Tuning a minibinder against a Prauserella repeat protein

The starting design is an 82-residue, three-helix minibinder that rests across a loop and an adjoining helix of its target, a putative TIGR04042-family repeat protein from Prauserella (possibly one domain of it). All structures and binding effects here are computer predictions, not measurements.

Target: MPEVYFHVRWPDGVSRRFYSPSTVIEEHLRTGGRYRIGDFLERTRAALVVASERVAAVHGFPCGRAAATVVALDDLATDLPADAAVLVERFDR

Starting binder: MNFYERSLERFEGMSERELEDRMERMEEYFEEELREIFEMFRDDDDDDDRSLRAFRRAYRPFMRTYRTVRRAYLEVMRRKRR

Predicted structure:
Amino acid sequence: MPEVYFHVRWPDGVSRRFYSPSTVIEEHLRTGGRYRIGDFLERTRAALVVASERVAAVHGFPCGRAAATVVALDDLATDLPADAAVLVERFDR
Amino acid sequence: MNFYERSLERFEGMSERELEDRMERMEEYFEEELREIFEMFRDDDDDDDRSLRAFRRAYRPFMRTYRTVRRAYLEVMRRKRR
Repeated sequence: MPEVYFHVRWPDGVSRRFYSPSTVIEEHLRTGGRYRIGDFLERTRAALVVASERVAAVHGFPCGRAAATVVALDDLATDLPADAAVLVERFDR
Repeated sequence: MNFYERSLERFEGMSERELEDRMERMEEYFEEELREIFEMFRDDDDDDDRSLRAFRRAYRPFMRTYRTVRRAYLEVMRRKRR
């Protein structure tokens, strides 16, 4: 199952790299896409749930890093205003 | 059916050898994944409690899930060995 990393420019200008255990995230986010933070989190969570279910089918229990990615995103988003936006820069495998 | 019960059902369908091999692979996967989670939350900035709390939020449910799978494994092995 091919894992992928997605690179996101945060409102402070810092680009951050996040893990997904499958390419499903590419169906929810577009390269060059700018998303309000709430929409971004919703799309990312949906994709990571699907990806974790695919891992569980293979390994017998869910992907720890998929859940950790959700935690990391939530943590980084805590201090952002509701109208903040992020830019999806690229995916790499 | 809950995750423990699904795990029991899956494991009961395996031979003892198959089950031992499967649990070994699952343990290897668990250990590597735990290391990866730790690395995701390693913070070089301030060693603040925020990073540690985020790490705990990520790893605790993962640990619980693994313990549940291991418990199912041990129960099935007990049944097979009497």

The binder's F3, M26, Y29, F30, F62, T65, Y66 and V69 surround F61 on the target's loop. Along the target's helix, binder E33 and E36 form salt bridges with R65, binder I37, M40, F41 and A58 cover the stretch around A68, and binder R50 pairs with D75 and D79. Each mutant carries swaps in the binder and is compared with the template, the best design so far.

Is M40D+V69L expected to enhance, reduce or preserve affinity?

Prediction: Reduce it sharply. M40 lies against target R65 and A68, and V69 against target F61, but the mutant cannot be placed reliably. A charge beside nonpolar A68 or extra bulk beside F61 could be responsible.

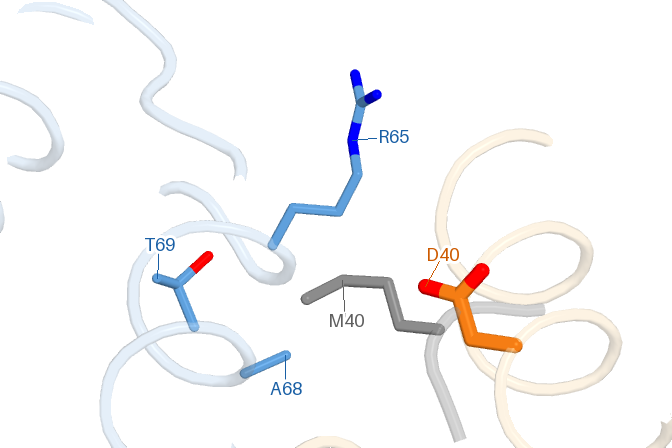
M40D near target R65, A68 and T69, overlaid on the template's pose, with the old side chain gray, the new one orange and target residues blue. In every panel, a dashed line is a polar contact in that particular model; the description keeps to bonds found in a majority of the models.

Does F41L improve binding over the template?

Prediction: No, binding declines greatly. Leucine in helix 2 still meets target A68, V71 and A72, but binder R50 loses its salt bridge to target D75. The larger ring probably fills this nonpolar patch better.

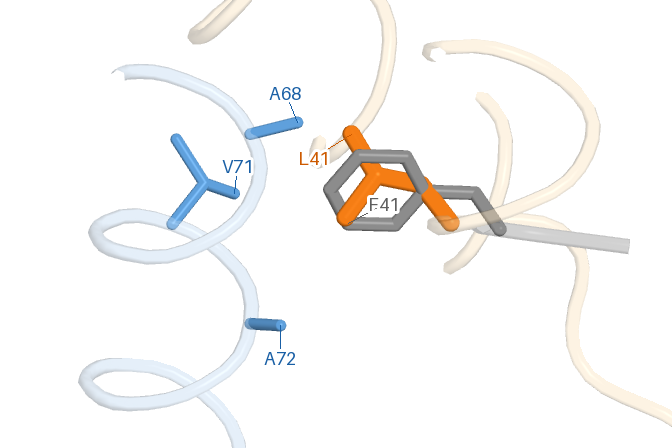
F41L beside target A68, V71 and A72.

Does binding get worse or better with M40K+A54L+Y66F?

Prediction: Better, most likely, and this becomes the template. A54 only grazes target V71, whereas leucine reaches V71 and D75. K40 keeps target A68 but leaves R65, and F66 stays against target F61. Binder R22 and E33 gain hydrogen bonds to the backbone of target V58 and G64, respectively, while binder A58 leaves V71. Fuller coverage by leucine may help, though no swap is tested alone.

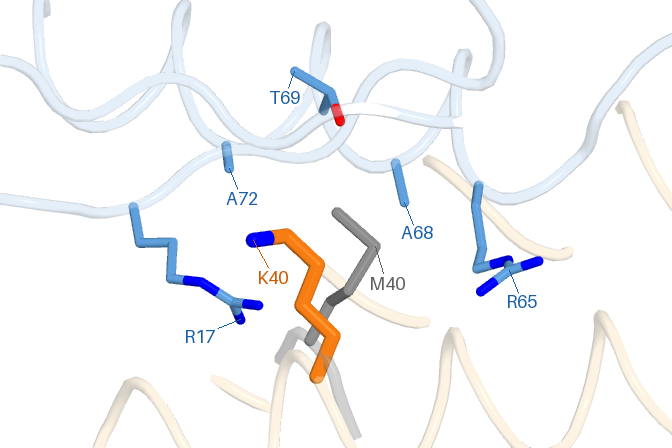
M40K with target R17, R65, A68, T69 and A72.

How would you classify the effect of F30D+I37R+R50Y on affinity?

Prediction: Strongly reducing, with no dependable bound arrangement. The swaps put charges where F30 meets target F61 and I37 meets target G64 and A68, and remove R50's salt bridge to target D75. Burying those charges is probably costly.

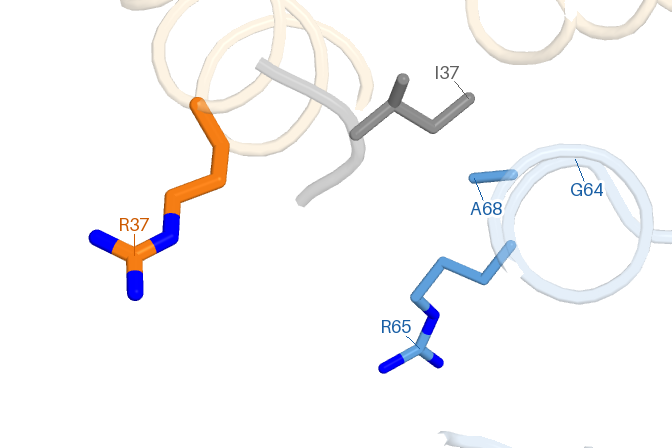
I37R near target G64, R65 and A68, overlaid on the template's pose.

Compared with the template, does R57Q+V69T bind more tightly?

Prediction: No, binding declines. In helix 3, glutamine keeps arginine's contact with target V71, and threonine meets target F61, which valine only brushes. Binder R22 loses its hydrogen bond to target V58, but the contacts at the swapped sites do not explain the decline.

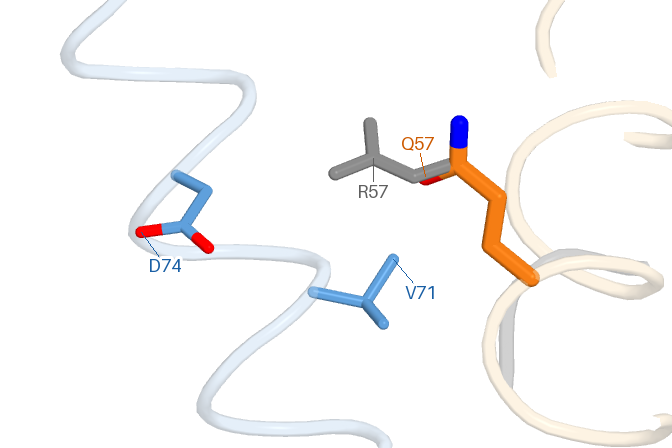
R57Q beside target V71 and D74.

Which way does binding move with F3S+Y29I?

Prediction: Much worse, most likely. F3 in helix 1 touches target F61, and Y29 in helix 2 touches H59 and F61. Without these rings no convincing complex emerges, perhaps because F61 is poorly enclosed.

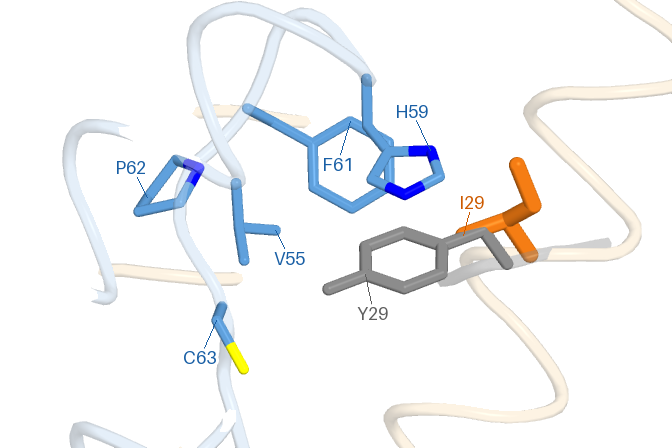
Y29I with target V55, H59, F61, P62 and C63.

Is Y29A+F30L+V69Q affinity-enhancing, affinity-reducing or neutral?

Prediction: Strongly affinity-reducing, and the binder's placement is uncertain. All three positions border target F61. Shrinking two aromatic side chains and adding a polar one plausibly spoils its nonpolar pocket.

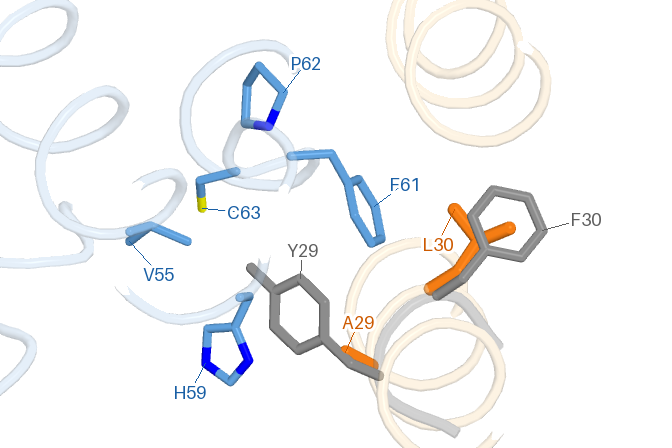
Y29A+F30L near target V55, H59, F61, P62 and C63, overlaid on the template's pose.

Has binding improved in the R22H mutant?

Prediction: No, it is on a par, so the template stays. Arginine in helix 2 donates a hydrogen bond to the backbone of target V58, while histidine only skims V58, H59 and G60. Binder R10 gains contact with target G60, which may compensate.

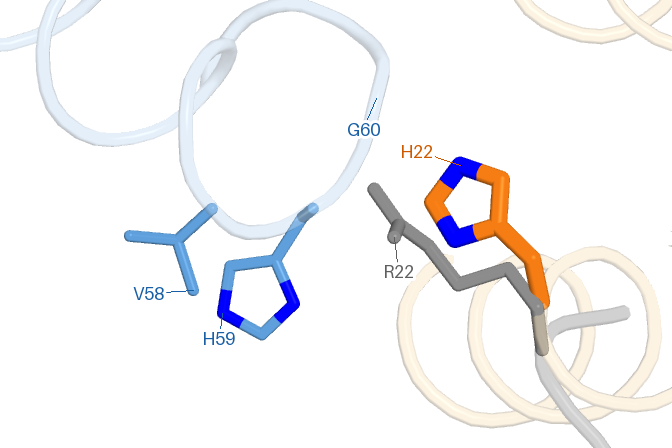
R22H beside target V58, H59 and G60.

Does R57Q+A58R make binding worse or better?

Prediction: Far worse, most likely, with no trustworthy fit. R57 lies against target V71, and A58 against target A68. R57Q appeared earlier in a mutant with a milder decline, so suspicion falls on arginine crowding the space that alanine occupies.

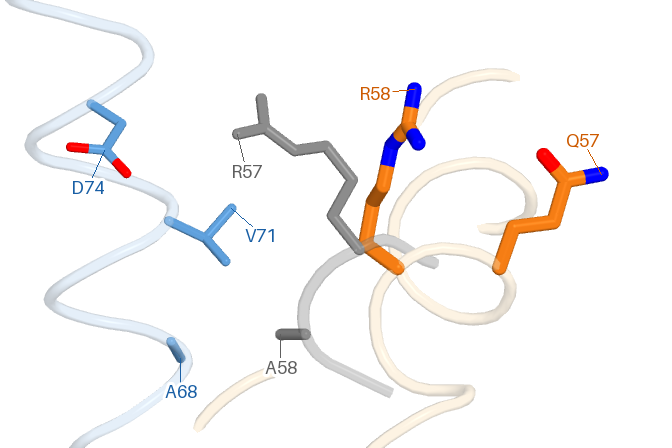
R57Q+A58R near target A68, V71 and D74, overlaid on the template's pose.

Does F30L+A58G enhance affinity, reduce it or leave it alone?

Prediction: It reduces affinity greatly, and the binding position is unresolved. The swaps remove a ring from beside target F61 and a methyl group from beside target A68. Glycine may also loosen helix 3.

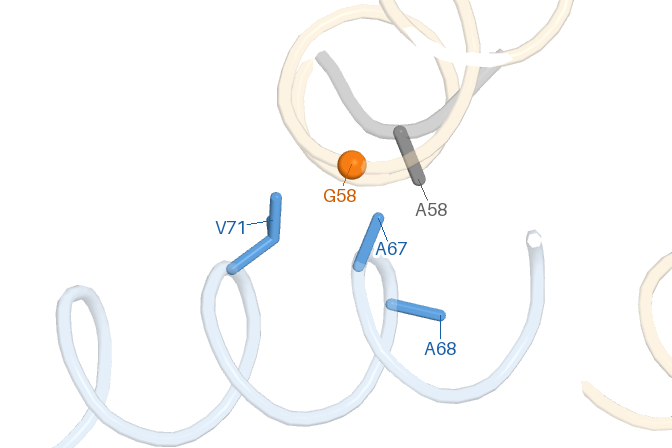
A58G near target A67, A68 and V71, overlaid on the template's pose.

Is E36Y an improvement on the template?

Prediction: No, binding is about level. Tyrosine lies against target R65, as glutamate does in the template, suggesting that this helix 2 position needs no negative charge. Binder M26 gains contact with target H59, while binder I37 loses target A68.

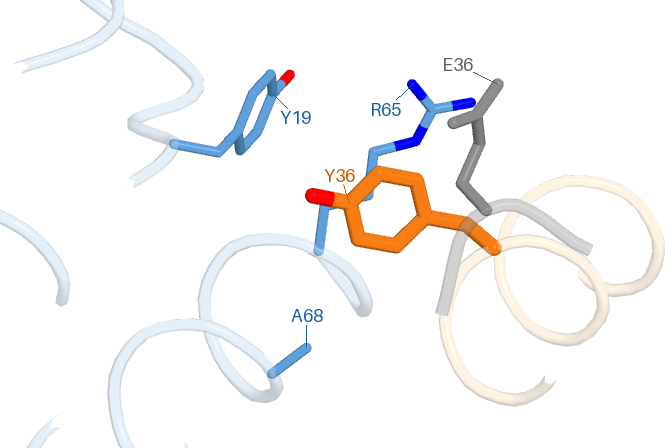
E36Y with target Y19, R65 and A68.

Is binding worse or better with R10M+Y29F+E33S?

Prediction: Much worse, most likely, and no reliable complex forms. R10 has no lasting target contact, and Y29F takes a hydroxyl from beside target H59 and F61. E33 pairs with target R65 and hydrogen-bonds to the backbone of G64 and R65. Serine is short and uncharged, making it a plausible culprit.

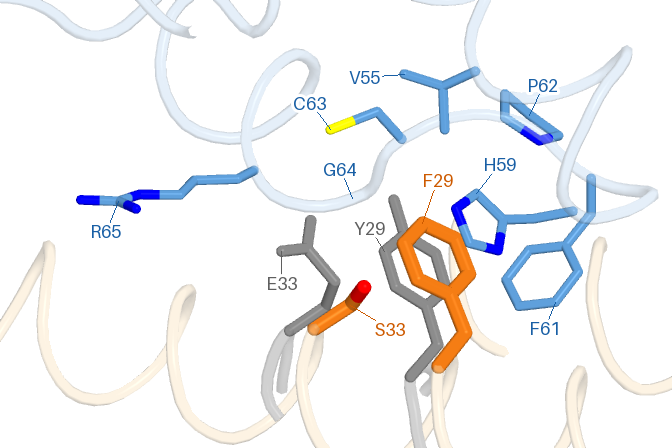
Y29F+E33S with target V55, H59, F61, P62, C63, G64 and R65.

How would you classify E33D+E36D+L54I?

Prediction: Strongly affinity-reducing, without a credible docked structure. Both acids facing target R65 keep their charge but shorten, and the leucine against target V71 and D75 changes its branching. Reach may matter at position 33, and aspartate also suits helices less well than glutamate.

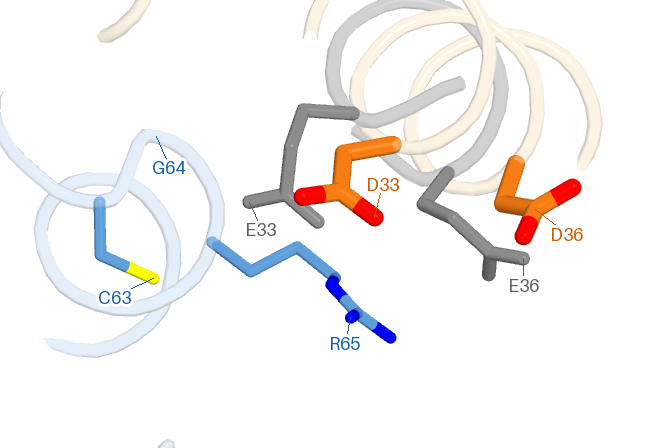
E33D+E36D near target C63, G64 and R65, overlaid on the template's pose.

Does F3Y+V69A bind better than the template?

Prediction: No, binding declines. Tyrosine keeps phenylalanine's contact with target F61, reaches P62 and hydrogen-bonds to the backbone of G60. Alanine loses valine's light touch on G60 and F61. The added contacts evidently do not ensure a gain, though either swap could be the cause.

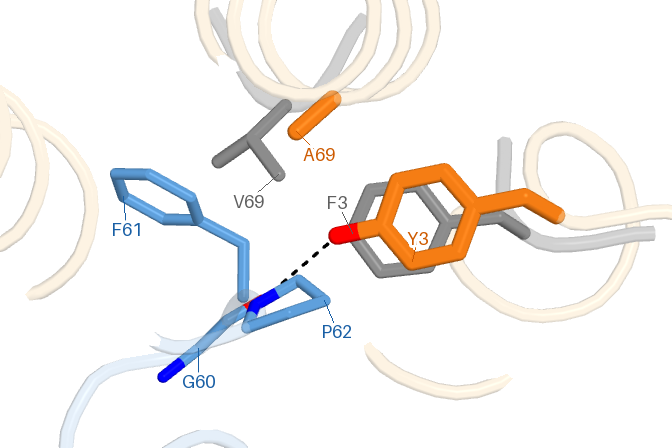
F3Y+V69A beside target G60, F61 and P62.

What happens to binding with R22L?

Prediction: It gets worse, most likely. Leucine loses arginine's hydrogen bond to target V58 and makes no lasting contact, although binder M26 gains target H59. Since histidine is tolerated without that bond, this site may simply prefer a polar side chain.

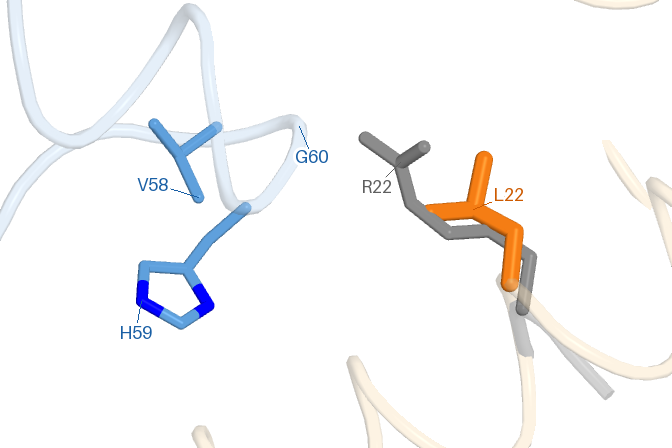
R22L with target V58, H59 and G60.

Is E36G enhancing, reducing or neutral for affinity?

Prediction: Affinity-enhancing, and it becomes the template. Glycine hardly reaches target R65, where glutamate rested, and binder K40 leaves target A68. The contacts do not explain the gain, but together with E36Y it suggests that this glutamate is dispensable.

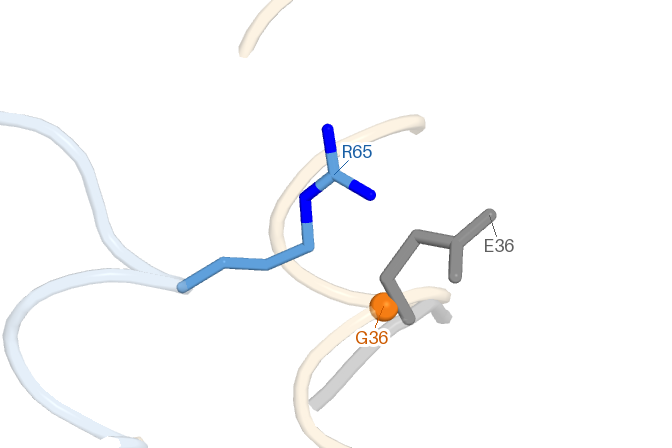
E36G beside target R65.

Does Y29F+L54Q+V69Y improve on the template?

Prediction: No, binding declines steeply, and the placement is unreliable. Y29 loses its hydroxyl beside target V55, H59 and F61, a polar side chain replaces leucine against target V71 and D75, and a bulky ring replaces valine next to F61. Any of these could disturb the fit.

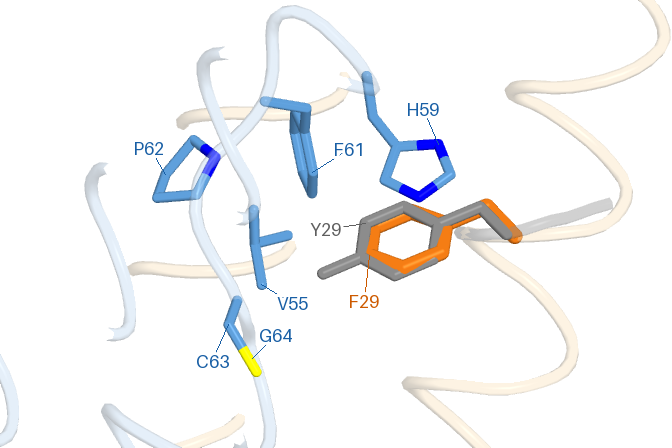
Y29F with target V55, H59, F61, P62, C63 and G64.

Does binding get worse or better with M26Q+T65H?

Prediction: Better, most likely, and this becomes the template. Methionine touches target G60 and F61, whereas glutamine keeps F61 and hydrogen-bonds to the backbone of H59. Histidine retains threonine's contact with target P62. An amide seems well suited to exposed backbone, though the swaps are not tested separately.

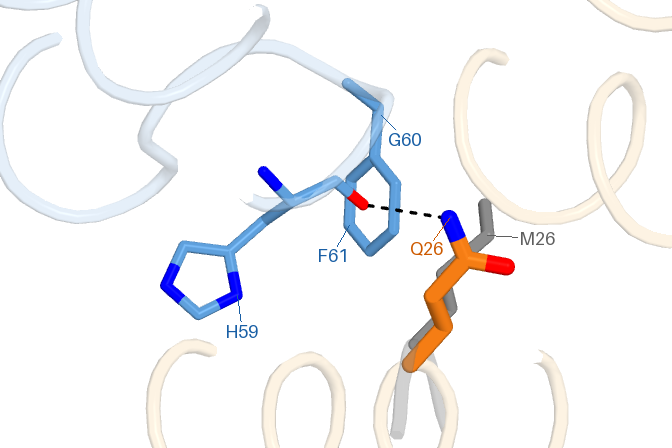
M26Q beside target H59, G60 and F61.

The best design overall carries M26Q+E36G+M40K+A54L+T65H+Y66F. It has a confidently modelled interface and is predicted to bind far better than the start.

Final binder: MNFYERSLERFEGMSERELEDRMERQEEYFEEELRGIFEKFRDDDDDDDRSLRLFRRAYRPFMRHFRTVRRAYLEVMRRKRR

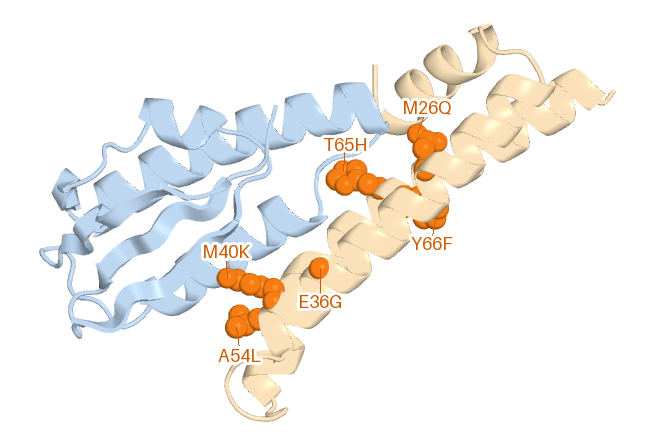
The final complex, with the target pale blue, the binder pale orange and side chains that differ from the start as orange spheres.

The predictions favor a binder that encloses target F61 with aromatic residues at 3, 29, 30, 62 and 66, with valine at 69. They also favor polar side chains, such as binder R22 and Q26, facing the target's backbone at V58 and H59, and glutamate at 33 reaching target G64 and R65. Along the target's helix, the favored design sets nonpolar I37, F41, L54 and a small A58 against the patch around A68 and V71, with R50 pairing with target D75. Binder position 36 is permissive, and does best as glycine among the residues tried.

The clearest swaps to avoid are leucine at 41 or 22. Mutants that strip rings from around target F61, put charges into nonpolar contacts, shorten binder E33 or replace binder A58 are also predicted to bind poorly, though that evidence comes from combined swaps.